Shaping a minibinder to a cyanobacterial WD40 repeat domain

A site built from β-strands and their loops poses a double chemical problem: its nonpolar side chains need covering, while its exposed backbone groups need hydrogen-bond partners to replace any water displaced. The site here, on a WD40 repeat domain-containing protein from Cyanophyceae, had both features, along with acidic side chains in its loops.

Target sequence: WVNAIALTPDGKTVISGSDDNTIKIWDVETGAQKFTLTGHSYWVNAIALTPDGKTVISGSWDKTIKIWDVVTGAQKFTLTGHSNSVNAIALTPDGKTVISGSWDKTIKIWDVETRKEIATFTGEYSIQCCAVTADAIVAGESSGRLHFLRFQGR

Starting binder, 63 residues: MIVLNVEGIIIQVPDDKLKEIVRLFKYAHRSLAEKNKDGDDETMDLINKLSAIVIALEEELAQ

Predicted starting complex, target first:
Amino acid sequence: WVNAIALTPDGKTVISGSDDNTIKIWDVETGAQKFTLTGHSYWVNAIALTPDGKTVISGSWDKTIKIWDVVTGAQKFTLTGHSNSVNAIALTPDGKTVISGSWDKTIKIWDVETRKEIATFTGEYSIQCCAVTADAIVAGESSGRLHFLRFQGR
Amino acid sequence: MIVLNVEGIIIQVPDDKLKEIVRLFKYAHRSLAEKNKDGDDETMDLINKLSAIVIALEEELAQ
């Protein structure tokens, strides 16, 4: 089943992440699948799209985050560090910072350019969802608890 | 920023772009639905979830 959906800012491309371990890239005008992105070894639970619409970031039950080129369909990078399922992915509005939430009870913050984990925050329960604003990360635990994390310099 | 959970799918929309994003999702849903009438179960699930996303976004816009 489909677990994640994104639409490019120009409205021309739908991107879906699925229980078949793939991400699909759809051309809206023709209705056709342009690419099927393979590489995750378990369910794709979350995706985020860069503001220019050219890069997809995916989180999976395989404990990894992958970065993909939308135009070519190529896998660019894999981010490792979570010790359990990655359930949530969000991207800052400037496209430079990935926020990931995991069943390992952590929120990790990654620099897109360097591809390095730059911070980790630990909750008491699994992280189910997250969202980001210009100023803050909001993340929800399975307990219903919310975490508010402020960004420096905004 | 508006954040919605639509059948487990997280949708984030800047407040000032809600009207535009509603139009884009509506077109995407209609186009994929019309052009994939014989789609497999996963394709039909995508189309149904796009419909649910449109409904949720329209409710936000009406507020």

All structures were modelled, so every effect on binding is a prediction, not a measurement.

The starting binder used two strands and two helices. The strands touched target Asn3 to Ile5, Ala131 and Val132. The first helix ran past target Leu7 and Gly11 to the stretch from Trp26 to Gly31, while the second met target Trp1, Val2, Ile5, Ser18 and Trp26. Each variant was made from, and compared with, the best design so far, called the parent.

The first variant changed isoleucine 10 to leucine and lysine 49 to isoleucine. It was far inferior by the score, with no reliable binding pose. Binder Ile10 had only grazed target Cys129 and Cys130, whereas Lys49 had hydrogen-bonded to the backbone of target Val2. Isoleucine cannot supply that bond, though the paired mutations left the cause uncertain.

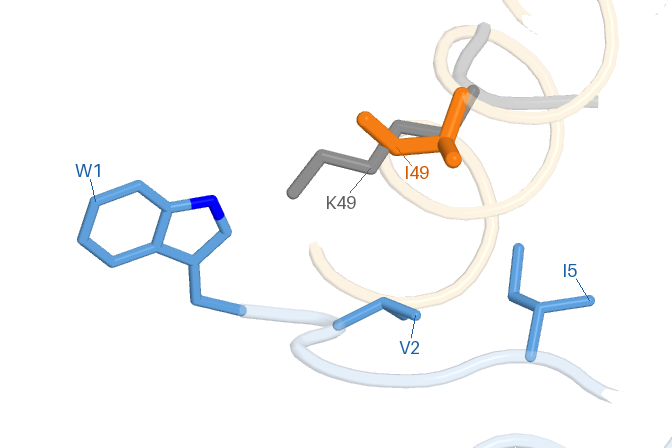
Lysine 49 to isoleucine beside target Trp1, Val2 and Ile5, with the old side chain gray, the new one orange and target residues blue. In every panel, a dashed line is a polar contact in that particular model; the text counts only contacts that most of the models share.

Changing leucine 32 to arginine together with lysine 49 to glutamate was predicted to be severely damaging. The model could not place this binder with confidence. Leu32, on the first helix, had rested against target Val14, Trp26 and Val28, a greasy patch ill suited to a charge. Glutamate also lacked the donor that Lys49 had offered target Val2, so either mutation could have been responsible.

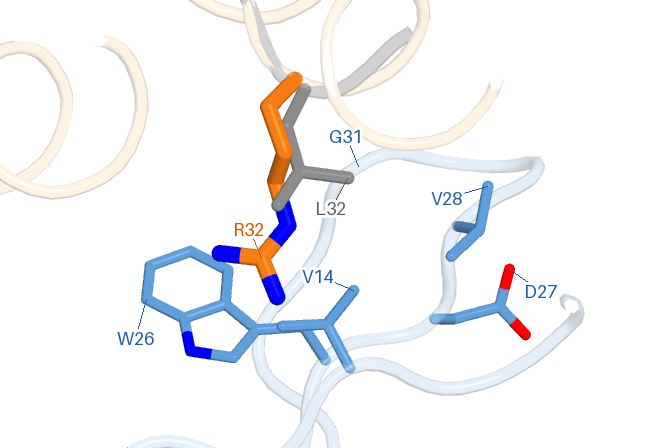
Leucine 32 to arginine, overlaid on the parent's pose near target Val14, Trp26 and Val28.

For serine 31 to lysine with leucine 46 to glutamine, the predicted effect was strongly negative, and no dependable pose emerged. Binder Ser31 had nestled against target Val28 and hydrogen-bonded to its backbone. Leu46, on the second helix, had covered target Val2, Ile5 and Trp26. A long lysine may have fitted poorly in the first spot, and a polar amide in the second.

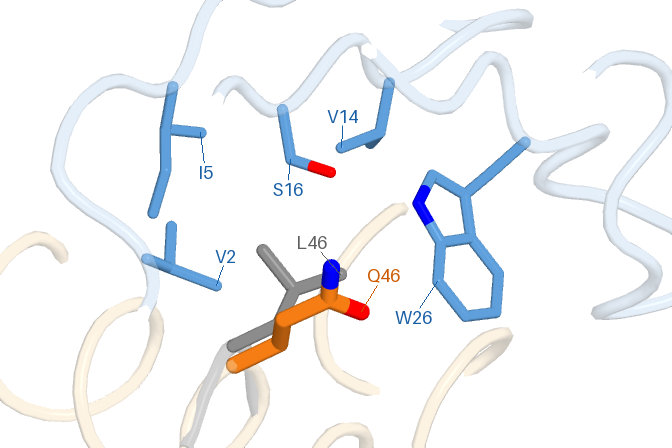
Leucine 46 to glutamine, superimposed on the parent's pose among target Val2, Ile5 and Trp26.

Glutamate 20 to serine with tyrosine 27 to lysine was predicted to be tolerated, but brought no gain, so the parent was kept. Binder position 20 lost its faint contact with target Pro9. Tyr27 had leaned on target Val28 and hydrogen-bonded to Glu29, whereas lysine merely brushed Val28. Those first-helix contacts appeared dispensable.

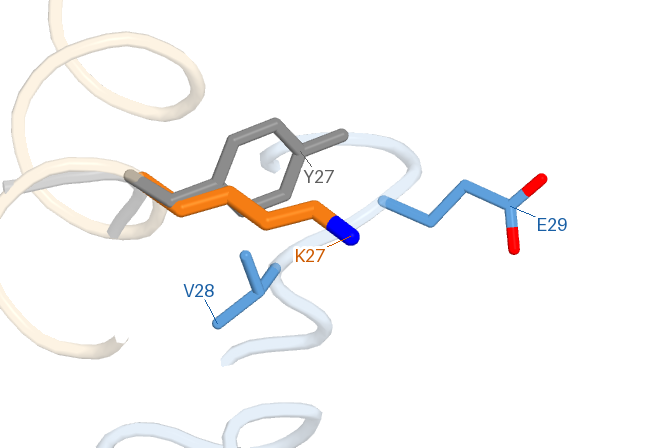
Tyrosine 27 to lysine beside target Val28 and Glu29.

Leucine 50 to glutamate, on its own, was expected to reduce affinity sharply. The complex no longer had a trustworthy pose, although Leu50, on the second helix, had made only glancing contact with target Ile5. That contact hardly explained the loss. Perhaps leucine supported the binder's own packing, or a carboxylate was costly beside nonpolar target residues.

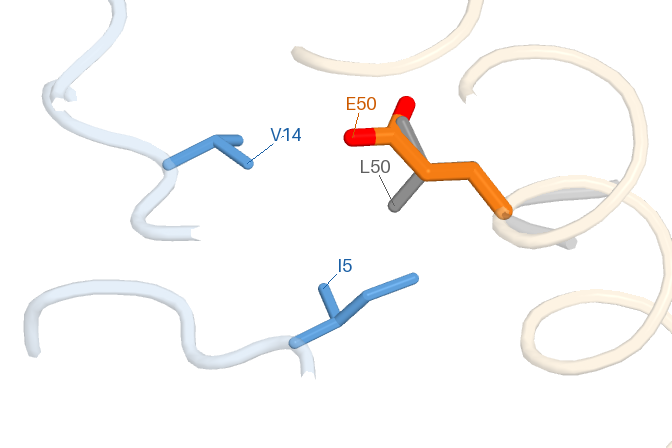
Leucine 50 to glutamate, set on the parent's pose near target Ile5 and Val14.

With leucine 50 to tryptophan, the modelled interaction became much weaker, and the pose was again unresolved. Hydrophobic character alone was therefore insufficient near target Ile5. Together with the glutamate result, this suggested a space that required leucine's size and shape as well as its nonpolar surface.

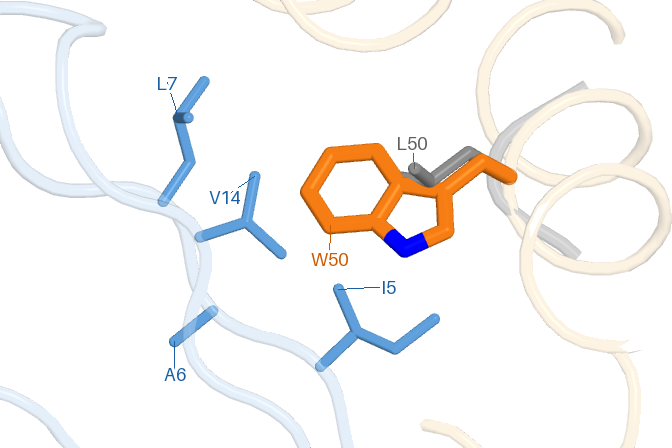
Leucine 50 to tryptophan, overlaid on the parent's pose near target Ile5, Leu7 and Val14.

Phenylalanine 25 to tyrosine with glutamate 42 to aspartate was superior by the score, and this variant became the parent. Binder Tyr25 kept the ring's contact with target Leu7. On the second helix, the shorter Asp42 gave up a salt bridge to target Lys24 but gained a hydrogen bond to the Trp1 backbone. It still bonded to target Ser18 and still sat near the like charge of Asp20. Binder Leu46 also picked up contact with target Val14. The new backbone bond may have helped, but neither mutation was tested alone.

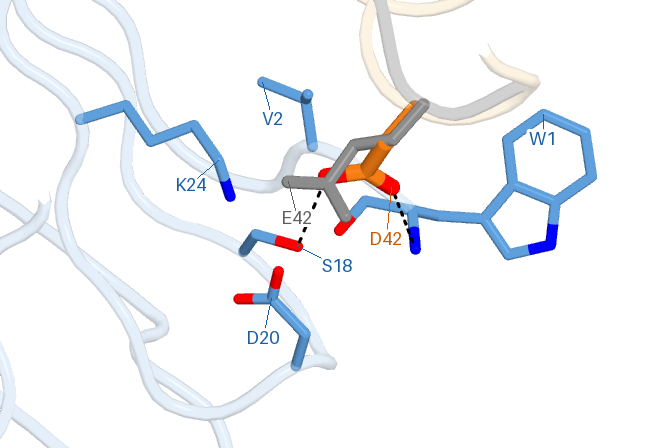
Glutamate 42 to aspartate among target Trp1, Ser18, Asp20 and Lys24.

The predicted effect of isoleucine 9 to tyrosine with serine 31 to arginine was negative. On the second strand, binder Tyr9 retained contact with target Asn3 and Ala4 and bonded to the Val2 backbone, but lost Ile5. Arg31 stayed against target Val28, its backbone hydrogen bond moving from that residue to Glu29. Elsewhere, binder Lys35 lost its own bond to the Glu29 backbone, and Asp45 stopped resting on target Trp1. The new bonds apparently did not repay these losses.

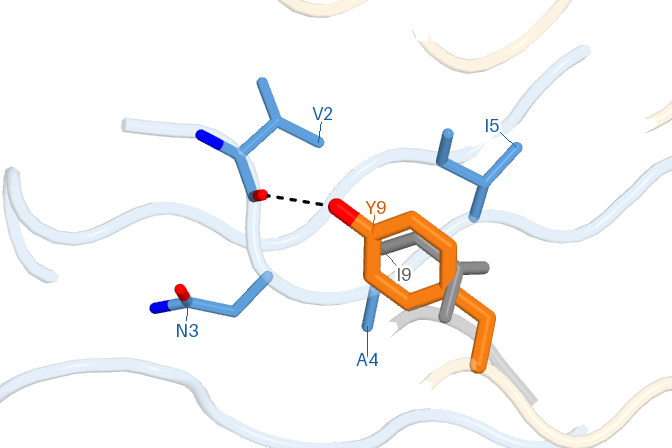
Isoleucine 9 to tyrosine beside target Val2, Asn3, Ala4 and Ile5.

Glutamate 20 to aspartate combined with leucine 50 to serine was far inferior by the score and gave no credible pose. The original side chains had only skimmed target Pro9 and Ile5, respectively. Earlier variants made binder position 50 the likelier cause, since serine would leave much of leucine's space unfilled, but this pair could not establish that.

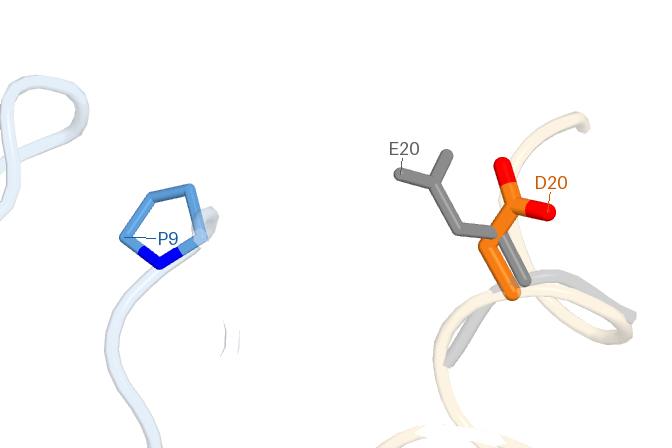
Glutamate 20 to aspartate, placed on the parent's pose near target Pro9.

Isoleucine 11 to valine with leucine 50 to lysine was expected to reduce affinity greatly, and the binder's placement became uncertain. Both original residues had lain at the fringe of target Ile5, Ile11 reaching it from the second strand. Trimming a methyl group was the milder change, while introducing a charge fitted the inference that position 50 needed a medium-sized nonpolar residue.

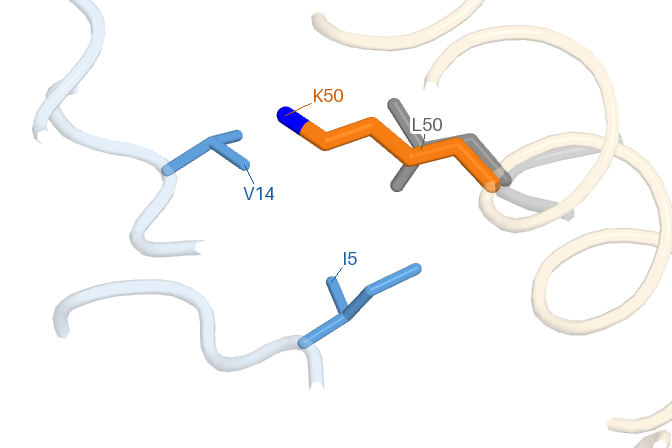
Leucine 50 to lysine, superimposed on the parent's pose near target Ile5 and Val14.

The modelled interaction weakened drastically with leucine 32 to asparagine and lysine 35 to arginine, leaving no reliable pose. Binder Lys35 had lain along target Glu29 to Gly31 and bonded to the Glu29 backbone; arginine preserved its charge but altered its shape. Asparagine, like arginine before it at position 32, offered a polar group to target Val14, Trp26 and Val28. That mismatch was a plausible cause, though never isolated.

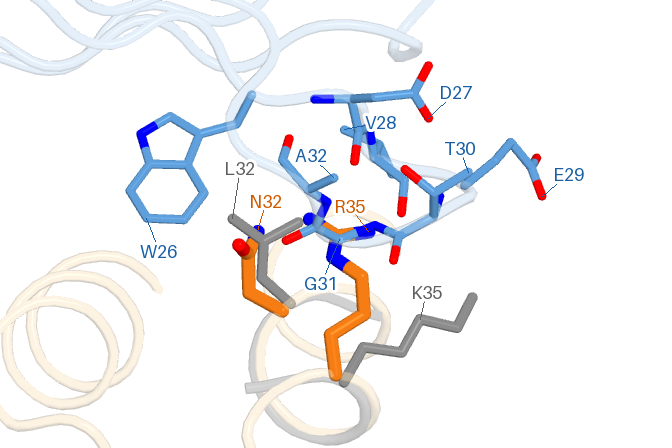
Leucine 32 to asparagine and lysine 35 to arginine, overlaid on the parent's pose along target Trp26 to Gly31.

Serine 31 to aspartate, alone, was predicted to be highly damaging. No convincing pose remained. Serine's hydroxyl can donate a hydrogen bond to a backbone carbonyl, presumably that of target Val28, whereas a charged aspartate cannot. Nearby target Glu29 may have added repulsion.

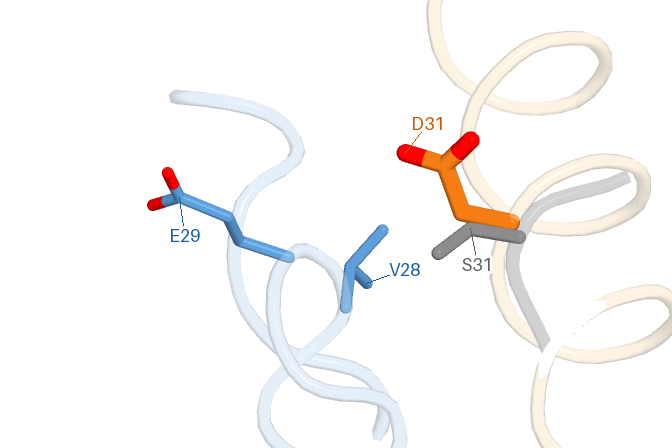
Serine 31 to aspartate beside target Val28 and Glu29.

Lysine 17 to glutamine with leucine 24 to lysine was expected to enhance affinity, and both mutations were carried forward. Binder position 17, in a loop, had no persistent target contact either way. On the first helix, Leu24 had touched only target Gly11. Lysine kept that contact, extended along Asp10 and hydrogen-bonded to the Pro9 backbone. A flexible donor seemed well suited to this acidic loop, although a contribution from Gln17 could not be excluded.

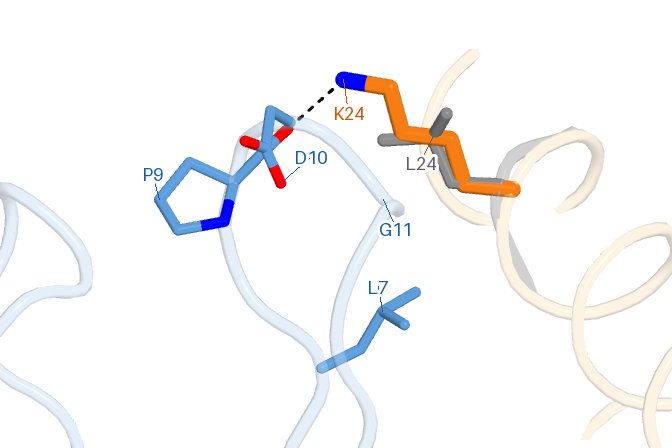
Leucine 24 to lysine beside target Pro9, Asp10 and Gly11.

Serine 31 to tryptophan with aspartate 42 to histidine was far inferior by the score. Binder Trp31 touched target Val28 without serine's hydrogen bond. His42 lost the bonds to target Trp1 and Ser18, instead bonding to Ser16, Asp20 and Thr22 and pressing against neighbouring residues. Binder Asp45 gained packing on target Val2, but Leu46 lost it, Ile53 left target Ile5, and Tyr27 lost its bond to target Glu29. The bulkier residues may have shifted the helices, enriching one spot at the expense of others.

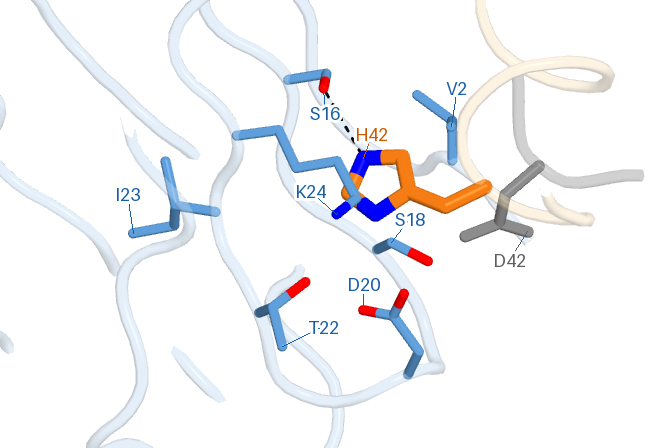
Aspartate 42 to histidine among target Ser16, Ser18, Asp20, Thr22 and Lys24.

For serine 31 to proline with leucine 46 to arginine, the predicted effect was strongly negative, with no well-defined pose. Proline removed the hydroxyl facing target Val28 and tends to disrupt helices. Arginine put a charge where Leu46 had fitted among target Val2, Ile5, Val14, Ser16 and Trp26. Either could have sufficed.

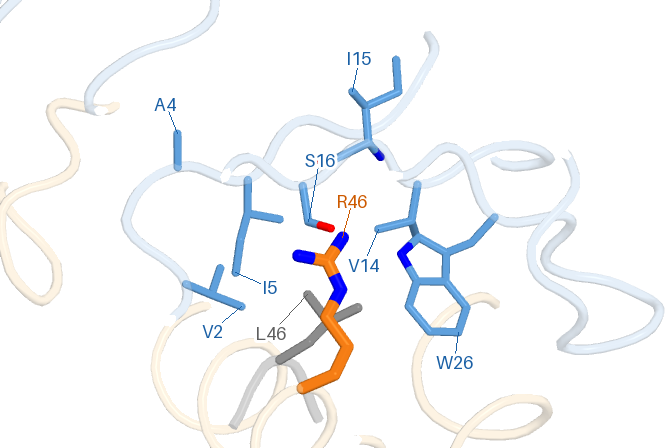
Leucine 46 to arginine, set on the parent's pose among target Val2, Ile5, Val14, Ser16 and Trp26.

Methionine 44 to lysine was predicted to be advantageous and was retained. Neither side chain made lasting contact with the target, so the contacts did not explain the gain. Lysine may simply have suited this position on the second helix better.

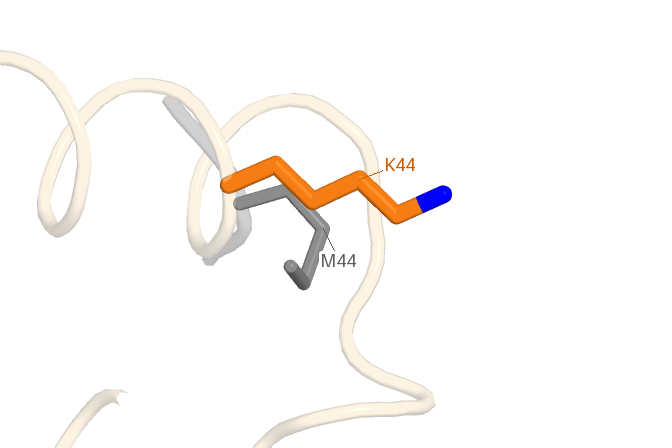
Methionine 44 to lysine, with no target residue close enough to be drawn.

That variant was the best overall, far superior to the start by the score and with a confidently predicted interface. It carried Gln17, Lys24, Tyr25, Asp42 and Lys44.

Final binder: MIVLNVEGIIIQVPDDQLKEIVRKYKYAHRSLAEKNKDGDDDTKDLINKLSAIVIALEEELAQ

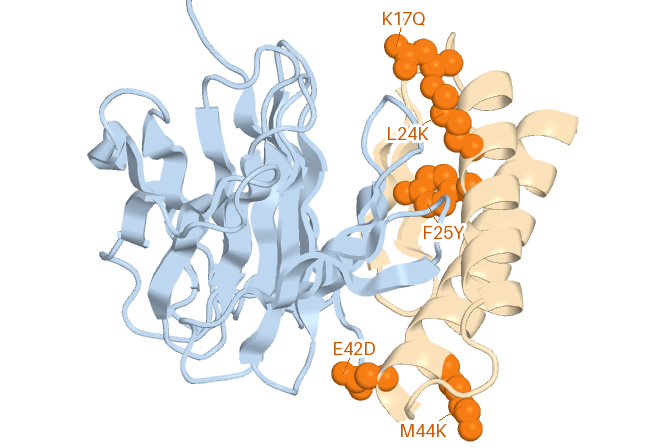
The final complex, with the target pale blue, the binder pale orange and side chains that differ from the start as orange spheres.

For this target, the predictions favored a nonpolar centre bordered by hydrogen bonds to backbone. Binder Leu32 and Leu46 covered the patch formed by target Val2, Ile5, Val14, Trp26 and Val28, with Ile9 and Ile53 also meeting Ile5 and an aromatic ring at position 25 on Leu7. Around them, the models favored a small hydroxyl at binder position 31 for target Val28, a short acid at 42 for Trp1 and Ser18, and lysines at 24, 35 and 49 for the backbones of Pro9, Glu29 and Val2. Away from the contacts, lysine was preferred to methionine at 44.

The clearest warnings, supported by single mutations, were against an acid at binder position 31 and against charge or bulk in place of Leu50, however slight its contact looked. Paired mutations also argued against polar residues at 32 and 46, large ones at 31, and the loss of Lys49. New hydrogen bonds were not favored when they came at the cost of the surrounding fit.